Q: The target is NrdH-redoxin from Actinomycetes: MSEEHEGVVMYWRPGCVFCMNLRLSLLFTRLRYTKRNIWRDKDAAAFVRSVADGNETVPTVTVAGHAMVNPSKRQLLDAVREYAPHLL

The starting nanobody, numbered sequentially, is: QVQLQESGGGLVQPGGSLRLSCAASGFTLSDSYLSWVRQAPGEGREWVSSIDRYGSYIYYADSVKGRFTIARDNVKNTLYLLMDSLKSDDTAVYYCARIEFEEDDIHDAYWGQGTQVTVSS

In silico complex, binder last:
């Protein structure tokens, strides 16, 4: 059962500065999310390509199945409030 | 024993500048991810900026990017936050923190006592 339809999933890779910025920005929000490393997980990389115009652009975040490419903290939390408010 | 002590806070007008310092003892800064975290009155903690253990990667929250600069001096074992173009929304207690990361999550954190920054007209 994939968490893409029930919660928050962050797709990331090592060395991604924007990924680390987002992870740090979420540190004290109490938001729970899982992380998928697209360099280790070819299905995750393929998913990112399917929502990012064929590119492996990270961070990419899904909230209850709704994908956002390179979202801000505000955009992510707004999506959580709308689609998965129980996670806050 | 690991200790972090912040200083340099104060009262400034909007548009003003401050430099915060964080003196570390009981460990070597060059071995750690170092962060500034702030807490505004009546609010939760907000991450502000981090610098990795090698100084190669520097991270800023969107709310402070372009206005704040994090730096470290490994010889003095001191972390700095240079704050420019201060706004009232920057009013908070600022904490220096040592945050350790594992690949999957944050492993541990050590905190200072904080220094008050007040931006008021």
């Amino acid at each position: 059962m994939s968490e893409e339809h029930e919660g928050v999933v962050m797709y990331w890779r090592p060395g991604c500065v924007f990924c680390m910025n987002l992870r740090l920005s979420l540190l004290f929000t109490r938001l729970r999310y899982t992380k998928r490393n697209i360099w280790r997980d070819k299905d995750a990389a393929a998913f990112v390509r399917s929502v990012a115009d064929g590119n492996e652009t990270v961070p990419t975040v899904t909230v209850a199945g709704h994908a956002m490419v390179n979202p801000s903290k505000r955009q992510l939390l707004d999506a959580v409030r709308e689609y998965a408010p129980h996670l806050l | 024993q690991v200790q972090l002590q912040e200083s340099g806070g104060g009262l400034v007008q909007p548009g003003g500048s401050l430099r915060l310092s964080c003196a570390a003892s009981g460990f070597t800064l060059s071995d750690s991810y170092l962060s500034w975290v702030r807490q505004a009155p009546g609010e939760g903690r907000e991450w502000v900026s981090s610098i990795d253990r090698y100084g190669s990667y520097i991270y800023y929250a969107d709310s402070v990017k372009g206005r704040f600069t994090i730096a470290r001096d490994n010889v003095k074992n001191t972390l700095y936050l240079l704050m420019d173009s201060l706004k009232s929304d920057d009013t908070a207690v600022y904490y220096c923190a040592r945050i350790e990361f594992e690949e999957d999550d944050i492993h541990d954190a050590y905190w200072g006592q904080g220094t008050q920054v007040t931006v008021s007209s």

A: Every structure and every effect on binding here is a computer prediction, not a measurement.

Q: What does Y59N do in the binder's CDR2?

A: Tyr59 lies across the target's Val17, Met20, Asn21 and Leu24. The calculation disfavors the swap, so tyrosine stays. The mutant cannot be placed reliably, but asparagine is probably too small and polar to cover this largely hydrophobic helical surface.

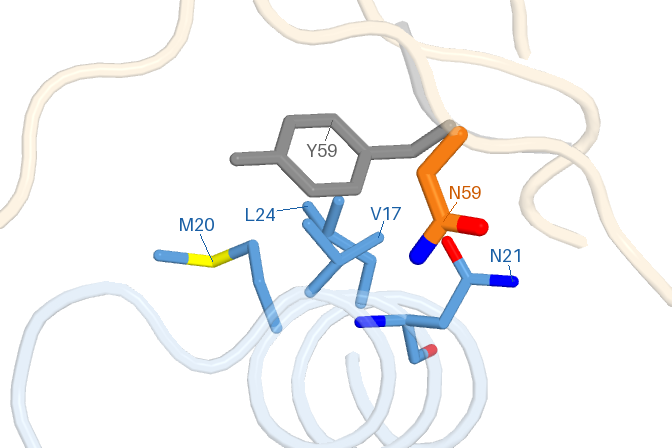
Y59N laid onto the earlier pose, with the old side chain gray, the new one orange, and target Val17, Met20, Asn21 and Leu24 blue. Each close-up shows one of several predicted models, with close polar atoms joined by dashes; only those that persist from model to model count as bonds in the text.

Q: What about D105T, in CDR3?

A: Asp105 only grazes target Arg23 and Lys35. This mutant is favored and becomes the parent sequence. Thr105 has no lasting contact, but binder Ile99 meets target Phe28, and binder Asp104 trades a backbone hydrogen bond to Lys35 for a salt bridge with Arg23. The benefit may come from the loop resettling.

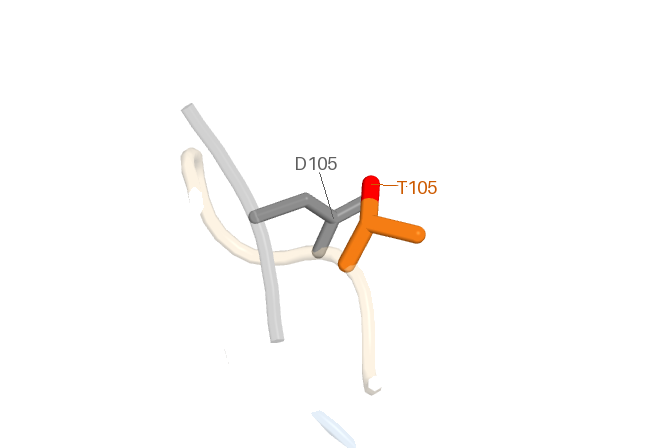
D105T, with the old binder laid onto the new pose and no target residue close enough to draw.

Q: And I58T, in CDR2?

A: Ile58 has no stable contact with the target. The swap is disfavored and dropped. Threonine makes none either, but the pose shifts: among other changes, binder Tyr33 loses target Leu24 and binder Ile99 loses target Phe28. Isoleucine may support the binding surface indirectly.

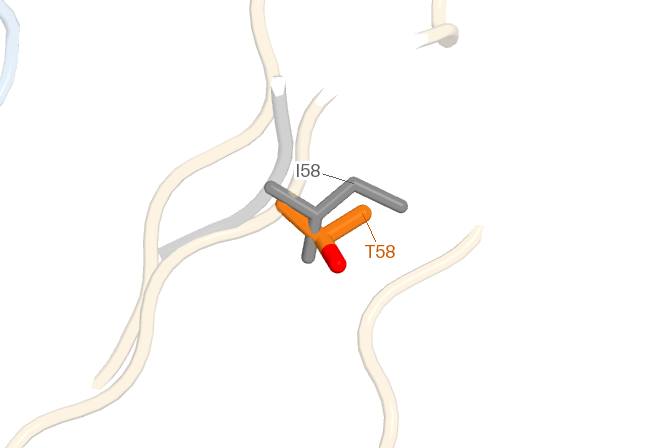
I58T, with the old binder laid onto the new pose and no target residue nearby.

Q: How does Y33F fare in CDR1?

A: The binder's Tyr33 rests against target Leu24. The calculation favors phenylalanine, which joins the parent sequence. The contact is unchanged and does not explain the gain, though shedding a hydroxyl may suit this nonpolar neighbor.

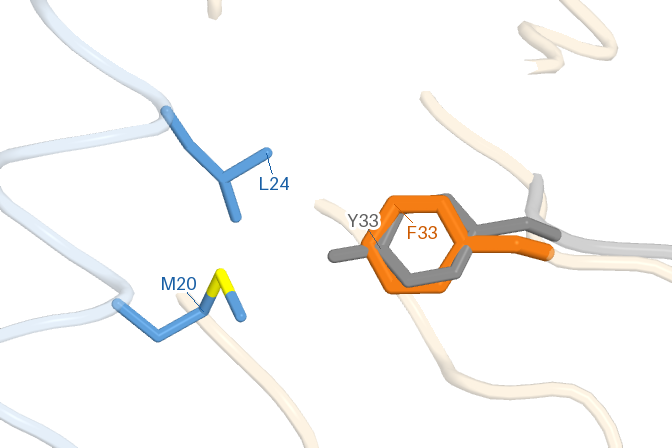
Y33F beside target Met20 and Leu24.

Q: What happens with I106E, in CDR3?

A: Ile106 sits against target Leu27 and Phe28. This mutant is strongly disfavored. Glutamate keeps Leu27 and forms salt bridges with target Arg23 and Lys35, but it loses Phe28, the pose moves, and binder Asp104 loses its bridge to Arg23. The new charge pairs apparently cannot replace the hydrophobic fit.

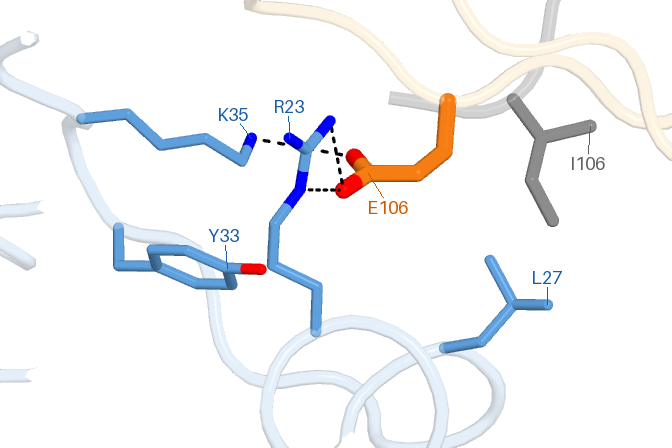
I106E, with the old binder laid onto the new pose, near target Arg23, Leu27, Tyr33 and Lys35.

Q: And G55K, in CDR2?

A: Gly55 makes no persistent target contact. The calculation is indifferent, so glycine stays. Lysine also stays clear of the target, which may explain the tie. Elsewhere, binder Glu103 gains a salt bridge to target Lys35, while binder Tyr57 leaves target Val17.

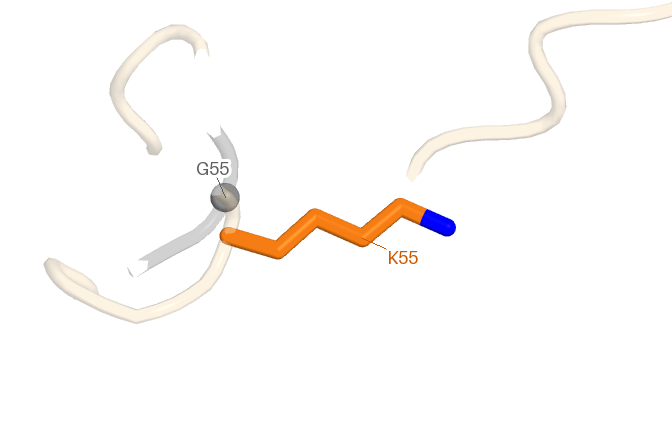
G55K, with no target residue within drawing range.

Q: What does S50R do in the same loop?

A: Ser50 just brushes target Leu24. Arginine is heavily disfavored, and no dependable pose emerges. There is probably too little room for a long, charged side chain against this helix.

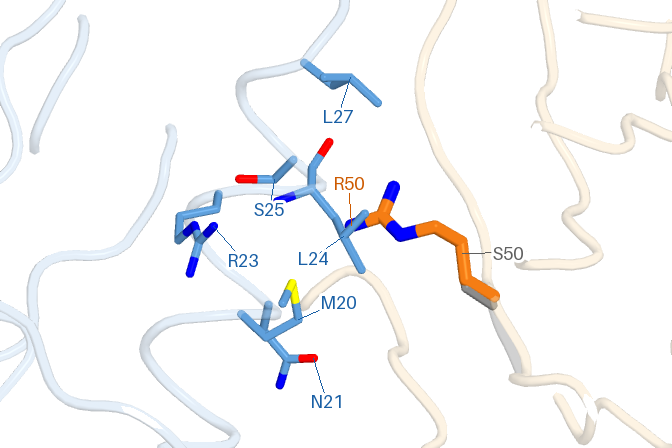
S50R laid onto the earlier pose, among target Met20, Asn21, Arg23, Leu24, Ser25 and Leu27.

Q: How about Y59R?

A: The parent's Tyr59 still covers target Val17, Met20, Asn21 and Leu24. The calculation strongly disfavors this swap and leaves the pose uncertain. Taken with asparagine, it suggests that the patch prefers an aromatic face to a polar side chain, short or long.

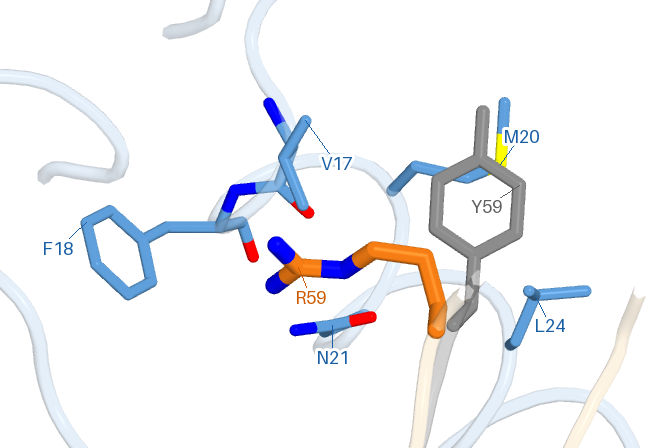
Y59R laid onto the earlier pose, by target Val17, Phe18, Met20, Asn21 and Leu24.

Q: What if E103Y and I106D come together in CDR3?

A: Glu103 lightly touches target Lys35, while Ile106 leans on target Leu27 and Phe28. The pair is strongly disfavored, with no trustworthy pose. Neither swap is isolated, although the result echoes the cost of an acid at 106 in I106E.

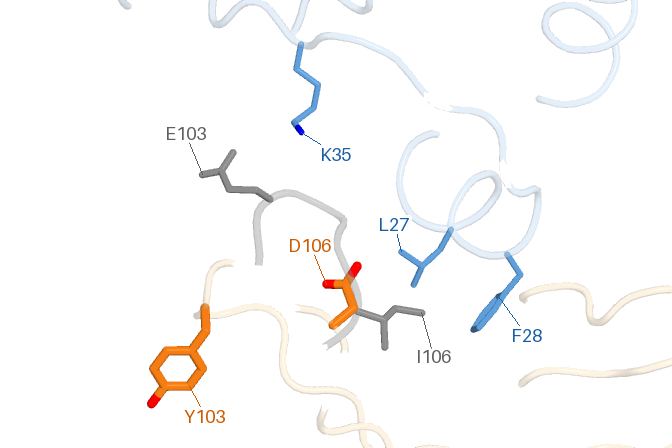
E103Y and I106D laid onto the earlier pose, with target Leu27, Phe28 and Lys35.

Q: And F33W with D104E?

A: Binder Phe33 contacts target Leu24. Asp104 forms salt bridges with target Arg23 and Lys35 and a hydrogen bond with the target's own Tyr33. The calculation disfavors this mutant. Glu104 keeps both bridges, while Trp33 hardly reaches Leu24. The larger ring may fit poorly, but either swap could be responsible.

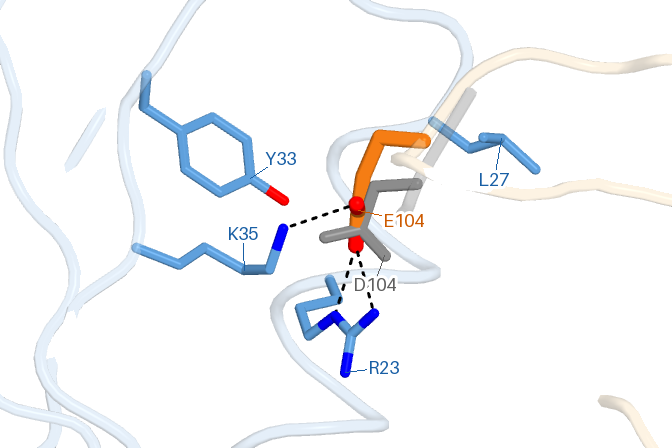
D104E with target Arg23, Leu27, Tyr33 and Lys35.

Q: What about D104V alone?

A: Asp104 starts with those same links to target Arg23, Tyr33 and Lys35. Valine is disfavored. It nestles against target Met20 and Arg23, but its side chain cannot make polar bonds, which probably accounts for the cost.

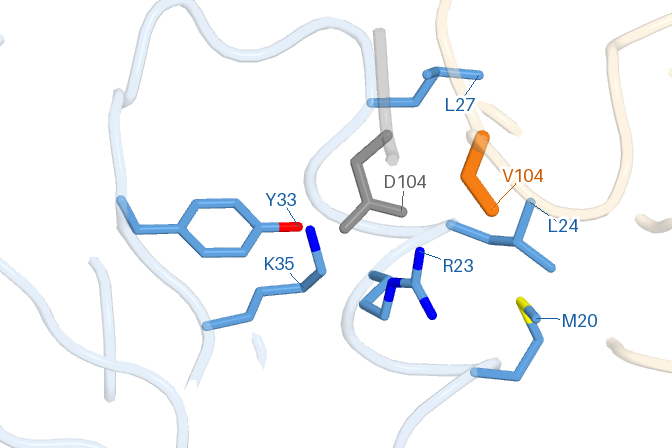
D104V amid target Met20, Arg23, Leu24, Leu27, Tyr33 and Lys35.

Q: How does F33I come out?

A: The ring of binder Phe33 lies on target Leu24. The swap is disfavored by the calculation. Isoleucine holds no steady contact, perhaps because its shorter, branched shape fits this site poorly.

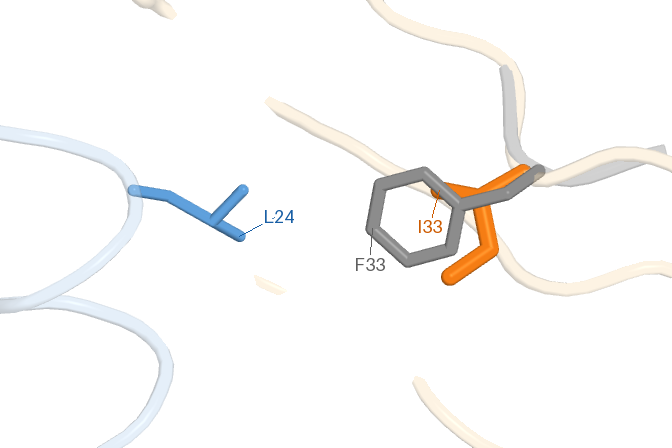
F33I next to target Leu24.

Q: And F33M?

A: This replaces the same ring on target Leu24. The mutant is neither favored nor disfavored, and Phe33 stays. Methionine also lacks a steady contact, so losing Leu24 cannot alone explain the isoleucine result. A flexible, unbranched chain may simply be easier to accommodate.

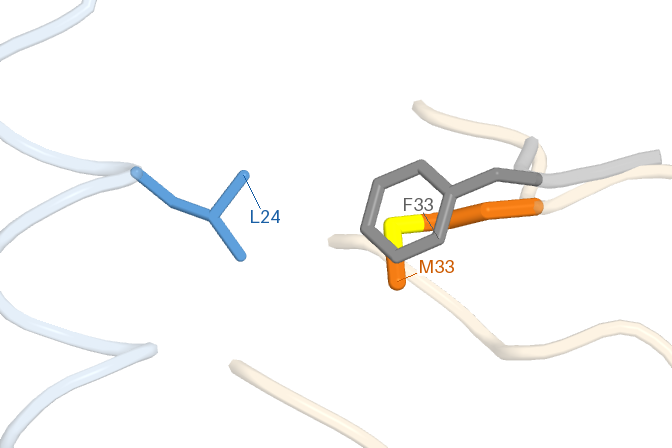
F33M next to target Leu24.

Q: What does D104Q do?

A: Asp104 pairs with target Arg23 and Lys35 and bonds to target Tyr33. The calculation rates the mutant about level, so aspartate remains. Glutamine lies against that tyrosine and hydrogen-bonds to its backbone, while binder Phe101 gains target Leu27. Set beside valine, this suggests that polar bonding matters more here than charge.

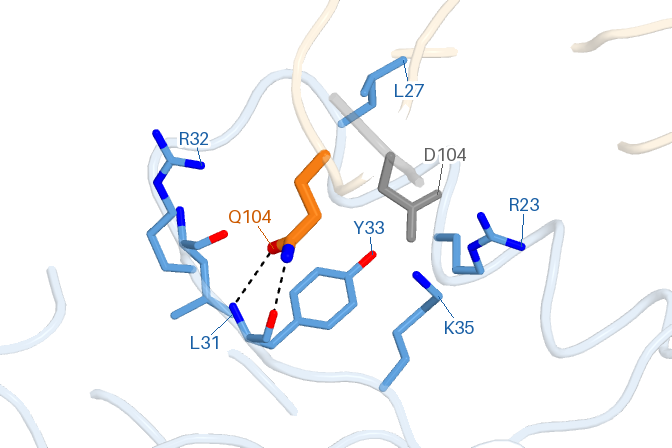
D104Q with target Arg23, Leu27, Leu31, Arg32, Tyr33 and Lys35.

Q: How about I106A?

A: Ile106 presses on target Leu27 and Phe28. Alanine is strongly disfavored. It merely skims target Lys35, the pose shifts, and binder Asp104 loses its salt bridges. Since alanine adds no charge, hydrophobic bulk itself seems necessary here.

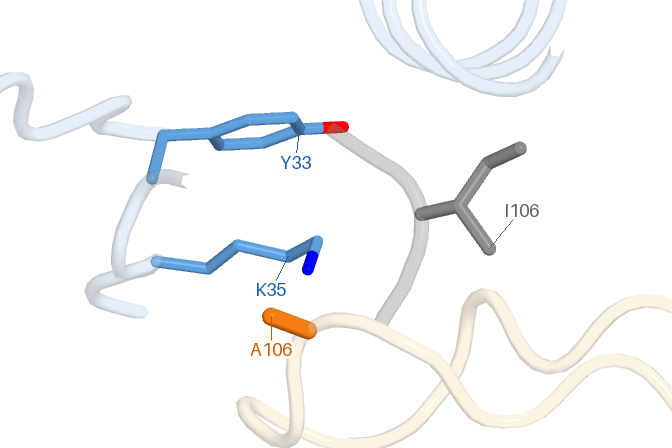
I106A, with the old binder laid onto the new pose, near target Tyr33 and Lys35.

Q: And D108V, further along CDR3?

A: Asp108 has no regular partner on the target. The calculation favors valine, and this mutant becomes the parent sequence. Val108 reaches target Phe28, plausibly extending the nonpolar enclosure of that ring. Binder Phe101 moves from target Leu24 to Met20, and binder Asp104 exchanges its salt bridges with Arg23 and Lys35 for backbone hydrogen bonds.

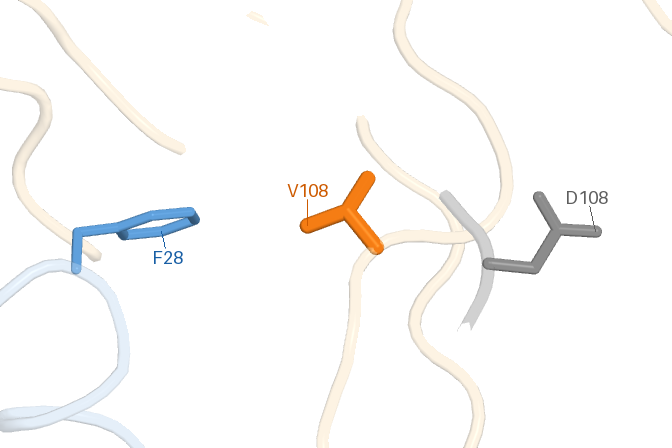
D108V, with the old binder laid onto the new pose, beside target Phe28.

Q: What comes of I99L with F101V?

A: In CDR3, Ile99 brushes target Leu24 and Leu27, and Phe101 rests on target Met20. The pair is favored and carried forward. Both new residues keep those contacts. Binder Glu102 and Glu103 gain backbone hydrogen bonds to target Arg23 as Asp104 loses its own, Glu103 meets target Trp12, and binder Trp47 leaves target Asn21. The loop may sit more comfortably, but this mutant cannot show which swap matters.

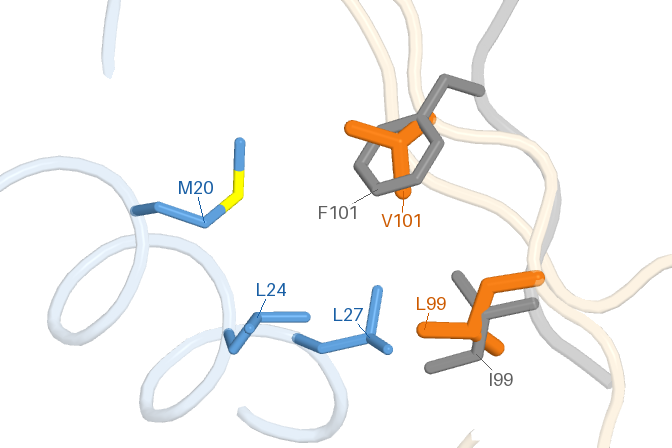
I99L and F101V with target Met20, Leu24 and Leu27.

Q: What about V101I?

A: Val101 touches target Met20. The calculation has no clear preference, so valine stays. Isoleucine makes the same contact, and its extra carbon appears to add little.

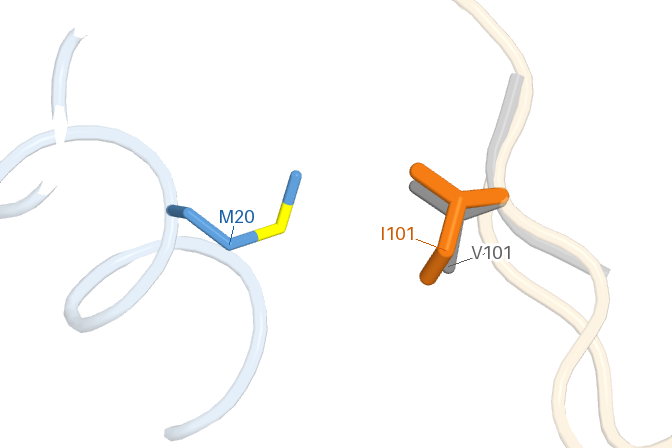
V101I beside target Met20.

Q: And L99I, restoring the original residue?

A: Leu99 grazes target Leu24 and Leu27. The result is essentially unchanged, and leucine is kept. Ile99 grazes only Leu24, while binder Trp47 regains target Asn21. Because this mutant retains Val101, it points to F101V as the likely source of the pair's gain.

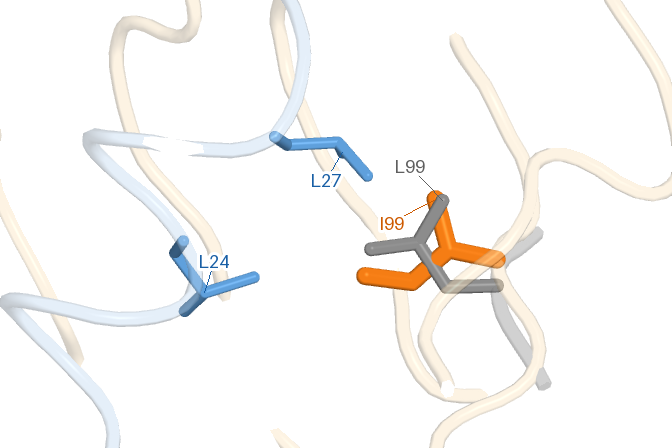
L99I near target Leu24 and Leu27.

Q: Which design comes out best overall?

A: The one carrying Y33F, I99L, F101V, D105T and D108V, which is strongly favored over the start and has a confidently predicted interface: QVQLQESGGGLVQPGGSLRLSCAASGFTLSDSFLSWVRQAPGEGREWVSSIDRYGSYIYYADSVKGRFTIARDNVKNTLYLLMDSLKSDDTAVYYCARLEVEEDTIHVAYWGQGTQVTVSS

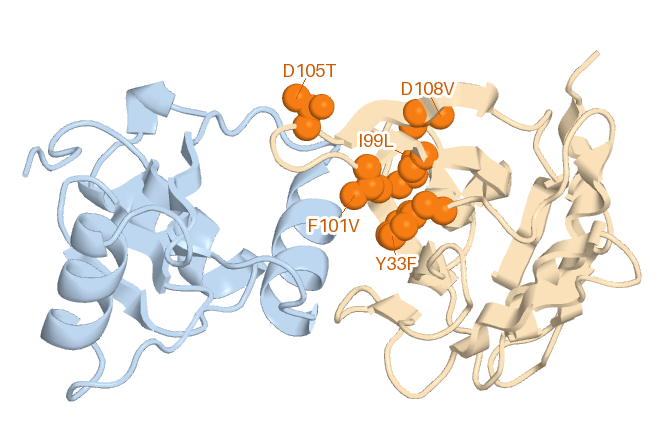
The final complex, with the target pale blue, the binder pale orange and side chains that differ from the start as orange spheres.

Q: What does this target want from a binder?

A: The predictions favor hydrophobic cover along the target's helix from Val17 to Leu27, and around Phe28. On the binder, that means tyrosine at 59, a bulky nonpolar isoleucine at 106, phenylalanine or methionine at 33, and valine or isoleucine at 101. Val108 joins framework residues Val37, Arg45, Trp47 and Trp111 around Phe28, although no mutant tests those framework positions.

Near target Arg23, Lys35 and Arg40, the favored design offers polar contacts from binder residues 102 to 104, largely backbone hydrogen bonds. Aspartate or glutamine suits 104.

The predictions argue against shrinking or charging 106, placing asparagine or arginine at 59, crowding 50 with arginine, and using isoleucine at 33, threonine at 58 or valine at 104. Extra salt bridges are not expected to make up for lost hydrophobic packing.